# Redesigning a nanobody against a Chloroflexota ester cyclase

The target is an ester cyclase from a Chloroflexota bacterium: MSAQANAALAHKIYQLFNENKLDAVLALATEDVEIILVPCGQTFHGREGFREFMESFKRAFPDILITDIIHQIATDDAVVNEFKASGAHTGPLMTPVIKLPPTGRTVGFTACEVWEIRDGKLAILRNYQDVAGILRQLGVSV

The starting binder is a nanobody: DVQLVESGGGLVQPGGSLRLSCAASESISGILALAWYRQGPGEQRELVAVITSGGRTRYADSVKGRFTISRDNAKNMVYLLMSNLRPEDTAVYYCNRYEGEPWGQGTQVTVSS

The site spans a helical stretch of the target from H11 to E19, a loop and strand from D63 to I69, and nearby strand residues including S86. Both chains are numbered sequentially, without an antibody numbering scheme.

All structures and binding effects here are computed, not measured at the bench. Each mutant is built from and compared with the reference, the best design so far.

## 1. R97G

Problem: What happens when the binder's CDR3 loop loses an arginine through R97G?

Solution: Predicted binding is much weaker, with no reliable pose. R97 rests against target D68 and forms a salt bridge with it. Glycine can do neither, which probably explains the loss.

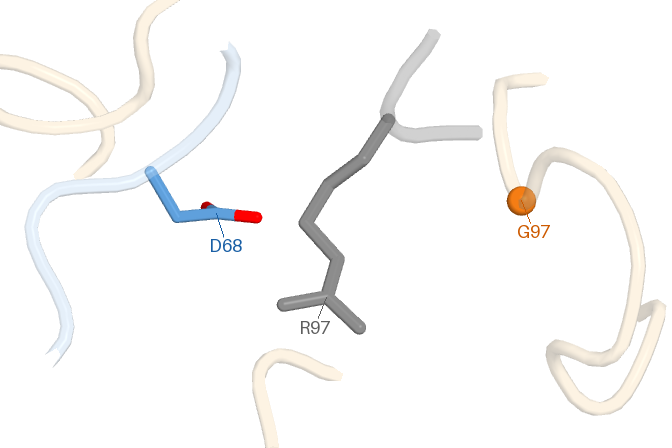
R97G laid onto the reference pose near D68, with the old side chain gray, the new residue orange and the target blue. The close-ups each come from a single predicted structure, whose polar contacts are dashed; only those that persist from model to model count as bonds in the text.

## 2. G54N

Problem: How does G54N, adding an amide to CDR2, fare?

Solution: It makes predicted binding far weaker. The backbone of G54 hydrogen-bonds to target E19, whereas the mutant cannot be placed with confidence. The loop may need glycine's small size or flexibility.

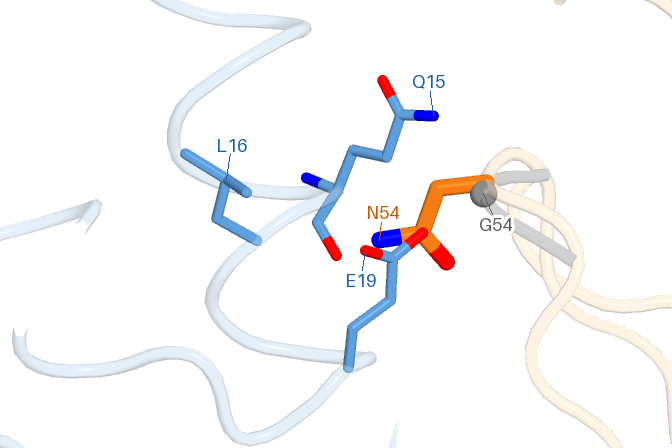
G54N laid onto the reference pose beside target Q15, L16 and E19.

## 3. G54D

Problem: What about an acid at the same position, G54D?

Solution: Again, predicted binding is much weaker and the pose uncertain. Aspartate could repel target E19, but neutral asparagine also fails, so charge is unlikely to be the whole story.

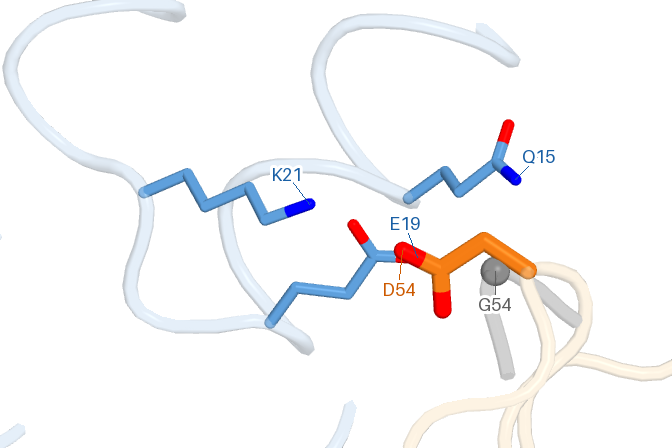
G54D laid onto the reference pose near target Q15, E19 and K21.

## 4. G30N/I31K

Problem: How do two polar changes in CDR1, G30N/I31K, play out?

Solution: Predicted binding is stronger, and this mutant becomes the reference. Where I31 only grazes target T67 and D68, the positive K31 forms a salt bridge with D68. N30 brushes target H11, as glycine does, and also I69, while binder Y98 gains contact with target S86. The charge pair is a plausible cause, but neither change is tested alone.

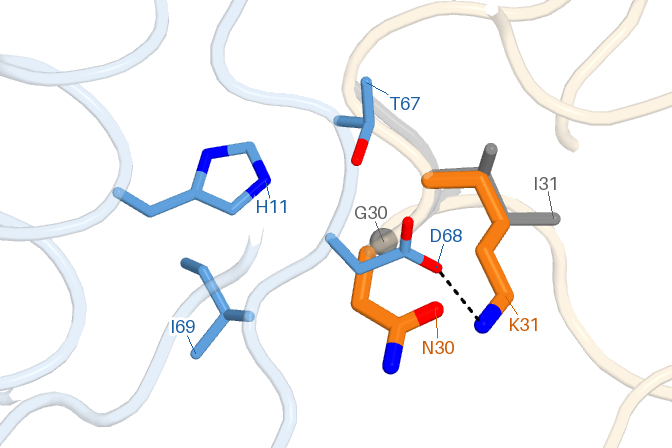
G30N/I31K with target H11, T67, D68 and I69.

## 5. A33S

Problem: What does one extra hydroxyl in CDR1, A33S, do?

Solution: It leaves predicted binding much weaker, without a dependable pose. A33 sits against target L65 and T67, a partly greasy spot that may suit a plain methyl group better.

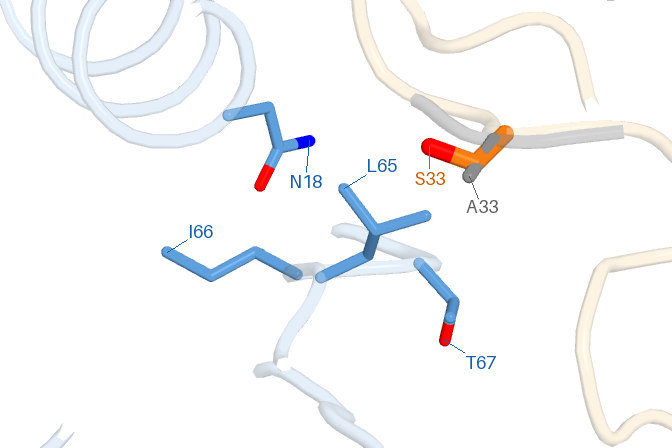
A33S laid onto the reference pose among target N18, L65, I66 and T67.

## 6. Y98W

Problem: Does a larger ring in CDR3, Y98W, make a difference?

Solution: Yes, predicted binding is weaker. Y98 lies across target L65, T67 and S86, while tryptophan keeps only the last two. Losing hydrophobic contact with L65 may outweigh a new hydrogen bond from binder T52 to target E19.

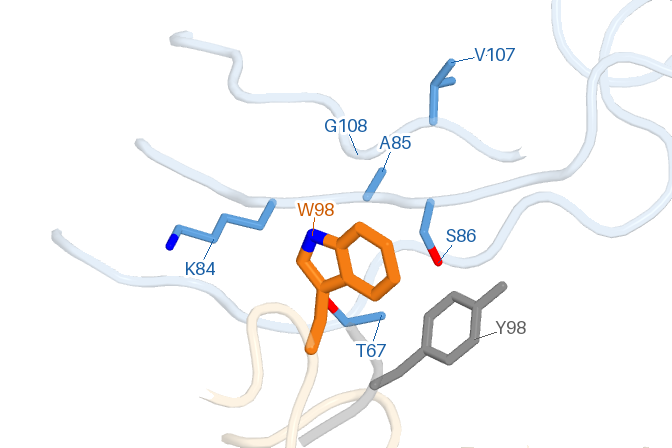
Y98W near target T67, K84 and S86, with the reference laid onto the new pose.

## 7. L32Y

Problem: What follows when L32Y puts an aromatic ring in CDR1?

Solution: Much weaker binding is predicted, and no convincing pose emerges. L32 nestles against target H11, I66 and T67 and shares a backbone hydrogen bond with T67. Tyrosine may be too bulky to preserve that fit.

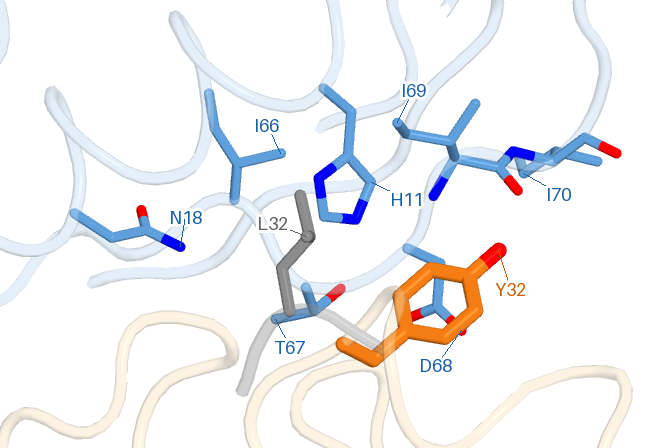
L32Y laid onto the reference pose near target H11, I66, T67 and I69.

## 8. L32W/R58Y

Problem: How does L32W/R58Y, with new aromatics in CDR1 and CDR2, compare?

Solution: Its predicted binding is far weaker and its placement unresolved. Besides replacing L32, it removes R58, which contacts target D63 and L65 and hydrogen-bonds to the D63 backbone. Either change could be responsible.

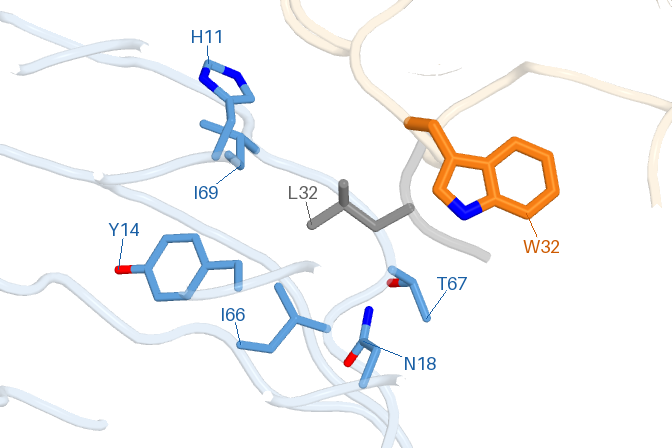
L32W with target H11, Y14, N18, I66, T67 and I69.

## 9. T52H

Problem: What is the effect of T52H in CDR2?

Solution: Predicted binding becomes much weaker, with no trustworthy pose. T52 only skims target N18, E19 and L65, so lost contacts explain little. The histidine ring may simply lack room.

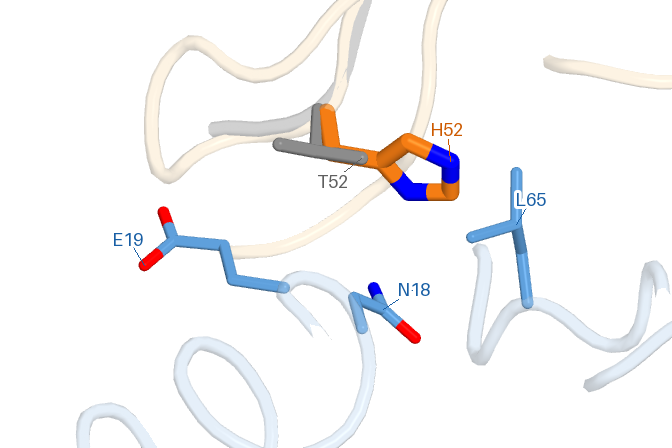
T52H laid onto the reference pose beside target N18, E19 and L65.

## 10. R56S

Problem: What if R56S shortens a CDR2 side chain?

Solution: Stronger binding is predicted, so the change is carried forward. R56 leans on target E19 and hydrogen-bonds to the N18 backbone. Serine instead bonds to E19, as binder T52 now does too. Two short hydroxyl side chains seem to suit this carboxylate better than a long arginine, despite its opposite charge.

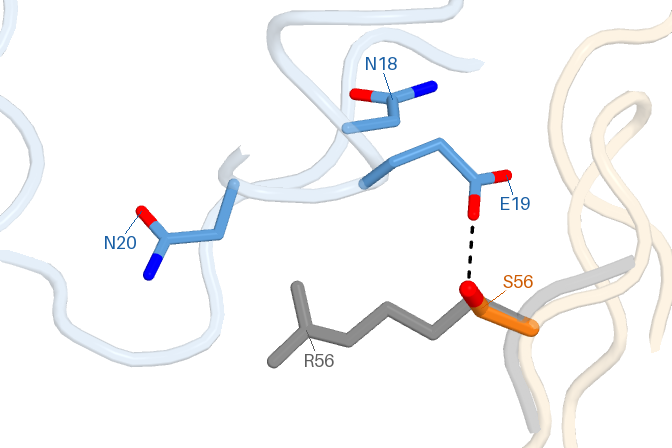
R56S with target N18, E19 and N20.

## 11. A33S/G54T

Problem: How does A33S/G54T, spanning CDR1 and CDR2, behave?

Solution: Predicted binding is weaker, and the nanobody shifts. S33 leaves target L65 and hydrogen-bonds to T67 and D68. T54 trades the backbone bond to target E19 for one to Q15 and meets H11 and I69. These gains may not repay the loss of binder K31's salt bridge and L32's backbone bond. The effects of the two changes cannot be separated here.

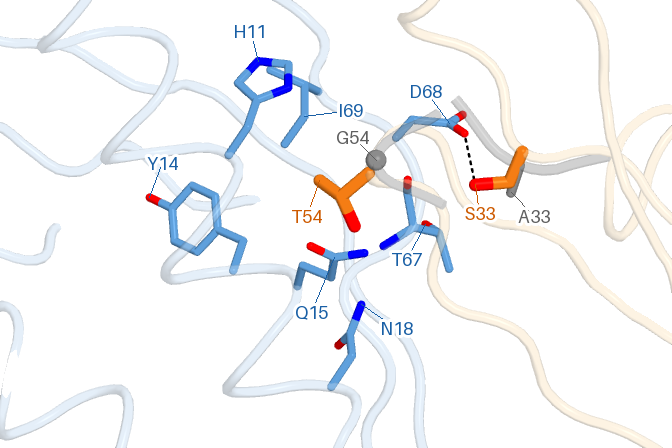
A33S/G54T near target H11, Q15, T67 and D68, with the reference laid onto the new pose.

## 12. L32I

Problem: Does swapping CDR1's leucine for its isomer, L32I, matter?

Solution: Predicted binding is far weaker. Leucine fits against target I66, T67 and I69, but isoleucine, in a shifted pose, hardly reaches T67 and D68. The backbone bonds from binder positions 32 and 54 disappear, along with Y98's contact with target L65. Branching nearer the backbone probably spoils the fit.

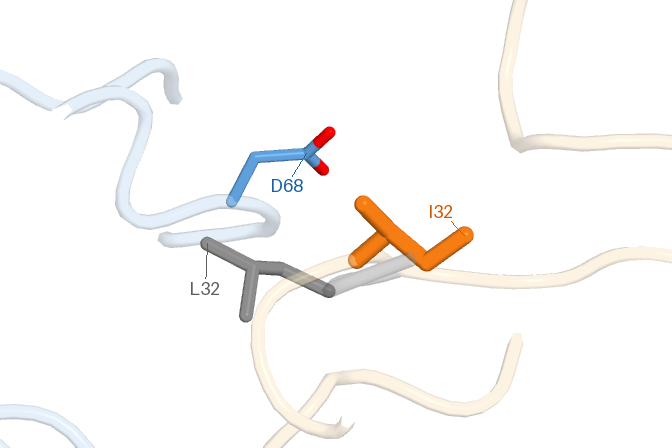
L32I beside target D68, with the reference laid onto the new pose.

## 13. S53A

Problem: What comes of removing a CDR2 hydroxyl with S53A?

Solution: The result is weaker predicted binding. S53 hydrogen-bonds to target Q15, which alanine merely brushes, so the missing bond is the likely cost.

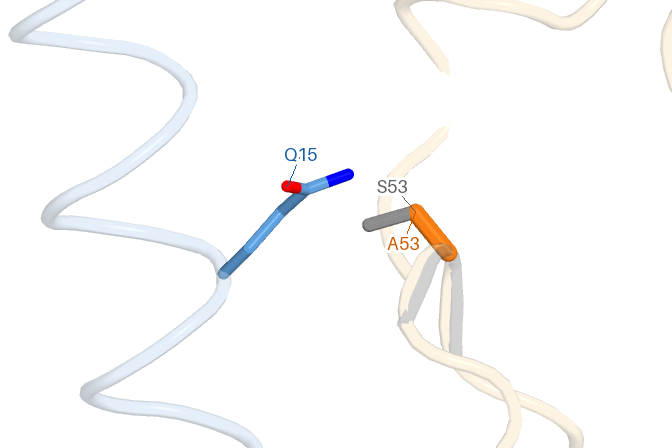
S53A beside target Q15.

## 14. S56R/Y98L

Problem: How does S56R/Y98L, restoring CDR2's arginine and removing a CDR3 ring, fare?

Solution: Binding is predicted to be weaker. R56 regains its contacts with target N18 and E19, while L98 keeps target L65 and T67 but loses S86. Binder R58 gains a salt bridge to target D63, and K31 loses its own to D68. Mutant 10 suggests that the reversal contributes, leaving leucine's share unclear.

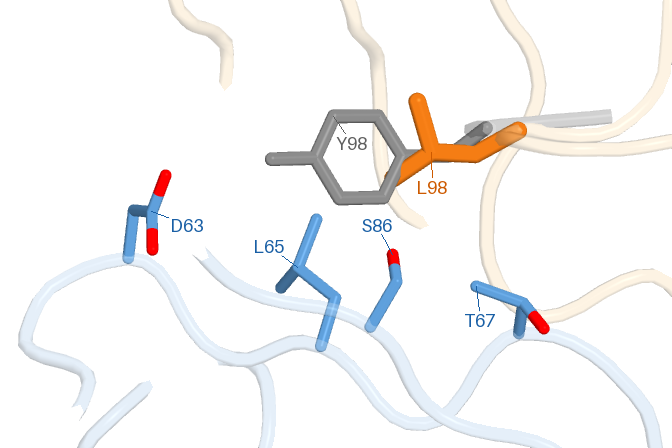
Y98L with target D63, L65, T67 and S86.

## 15. G54L

Problem: What does a hydrophobic side chain in CDR2, G54L, bring?

Solution: Predicted binding is weaker. Leucine reaches target H11, Y14, I66 and I69, and the backbone bond moves from E19 to Q15. As in mutant 11, the binder shifts, losing K31's salt bridge and L32's backbone bond. The original pose apparently accommodates a side chain here poorly.

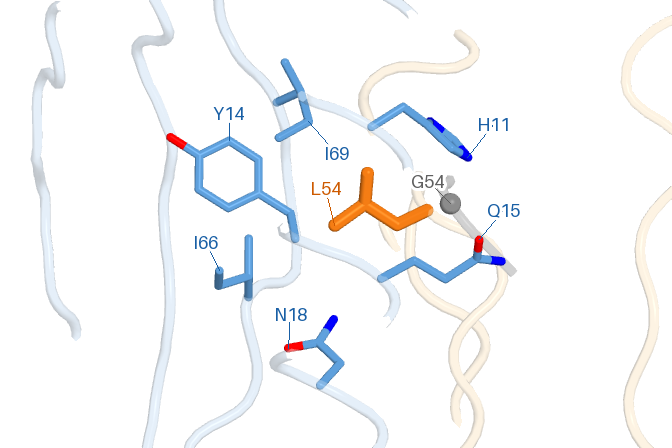
G54L near target H11, Y14, Q15, I66 and I69, with the reference laid onto the new pose.

## 16. E99N

Problem: What happens when E99N replaces a CDR3 acid with a shorter amide?

Solution: Predicted binding is much stronger, making this the new reference. E99 rests against target S86, and N99 adds a hydrogen bond to that contact. Binder N30 and T52 also settle against target I69 and N18 respectively, and Y98 bonds to the target's D63 backbone. The smaller, neutral residue may let the whole interface seat better.

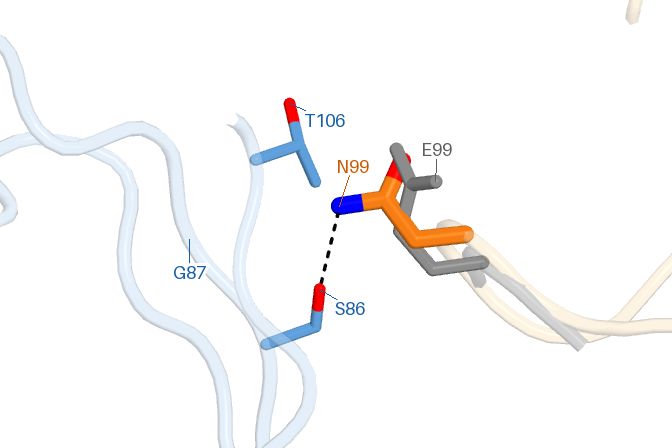
E99N with target S86, G87 and T106.

## 17. Y98P

Problem: How does a proline in CDR3, Y98P, affect the design?

Solution: It gives weaker predicted binding. Proline still contacts target L65 and T67, and its backbone bonds to S86, but tyrosine's hydrogen bonds to D63 are gone. Binder T52 also loses its packing against target N18. Tyrosine's combination of ring and hydroxyl seems hard to replace.

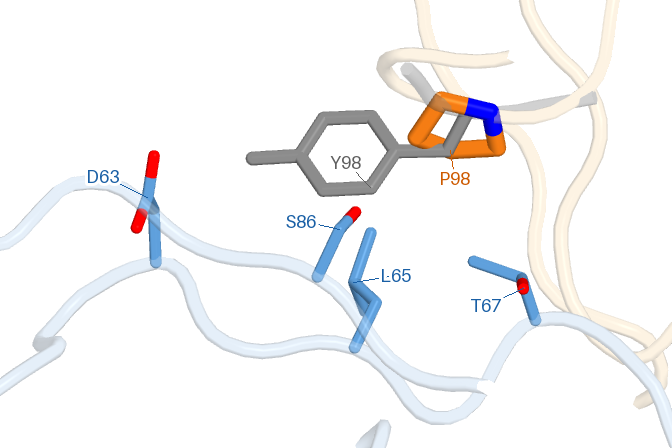
Y98P with target D63, L65, T67 and S86.

## What this target wants

The best design is mutant 16, which carries G30N/I31K/R56S/E99N. Its predicted binding is much stronger than the starting nanobody's, and its interface is modelled with confidence.

Its sequence is: DVQLVESGGGLVQPGGSLRLSCAASESISNKLALAWYRQGPGEQRELVAVITSGGSTRYADSVKGRFTISRDNAKNMVYLLMSNLRPEDTAVYYCNRYNGEPWGQGTQVTVSS

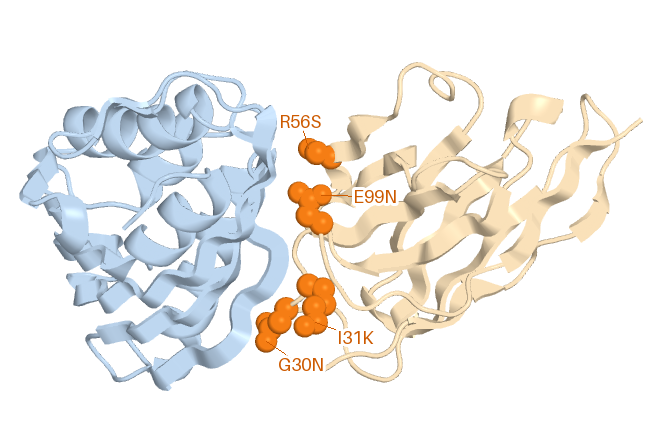
The final complex, with the target pale blue, the binder pale orange and the changed side chains as orange spheres.

Along the target's D63 to I69 stretch, the predictions favor leucine at binder position 32, its backbone paired with target T67, and alanine at 33. Positive side chains at binder 31 and 97 meet target D68, while binder R58 and Y98 cover target L65 and hydrogen-bond to D63. Asparagine at binder 99 suits target S86.

Facing the target helix, they favor small CDR2 residues: hydroxyls at 52 and 56 for target E19, serine at 53 for target Q15, and glycine at 54.

They disfavor aromatics or isoleucine at binder 32, serine at 33, histidine at 52, glycine at 97 and every replacement tried at 54 and 98. New contacts look like a poor trade when they shift the nanobody and break its backbone pairing with target T67.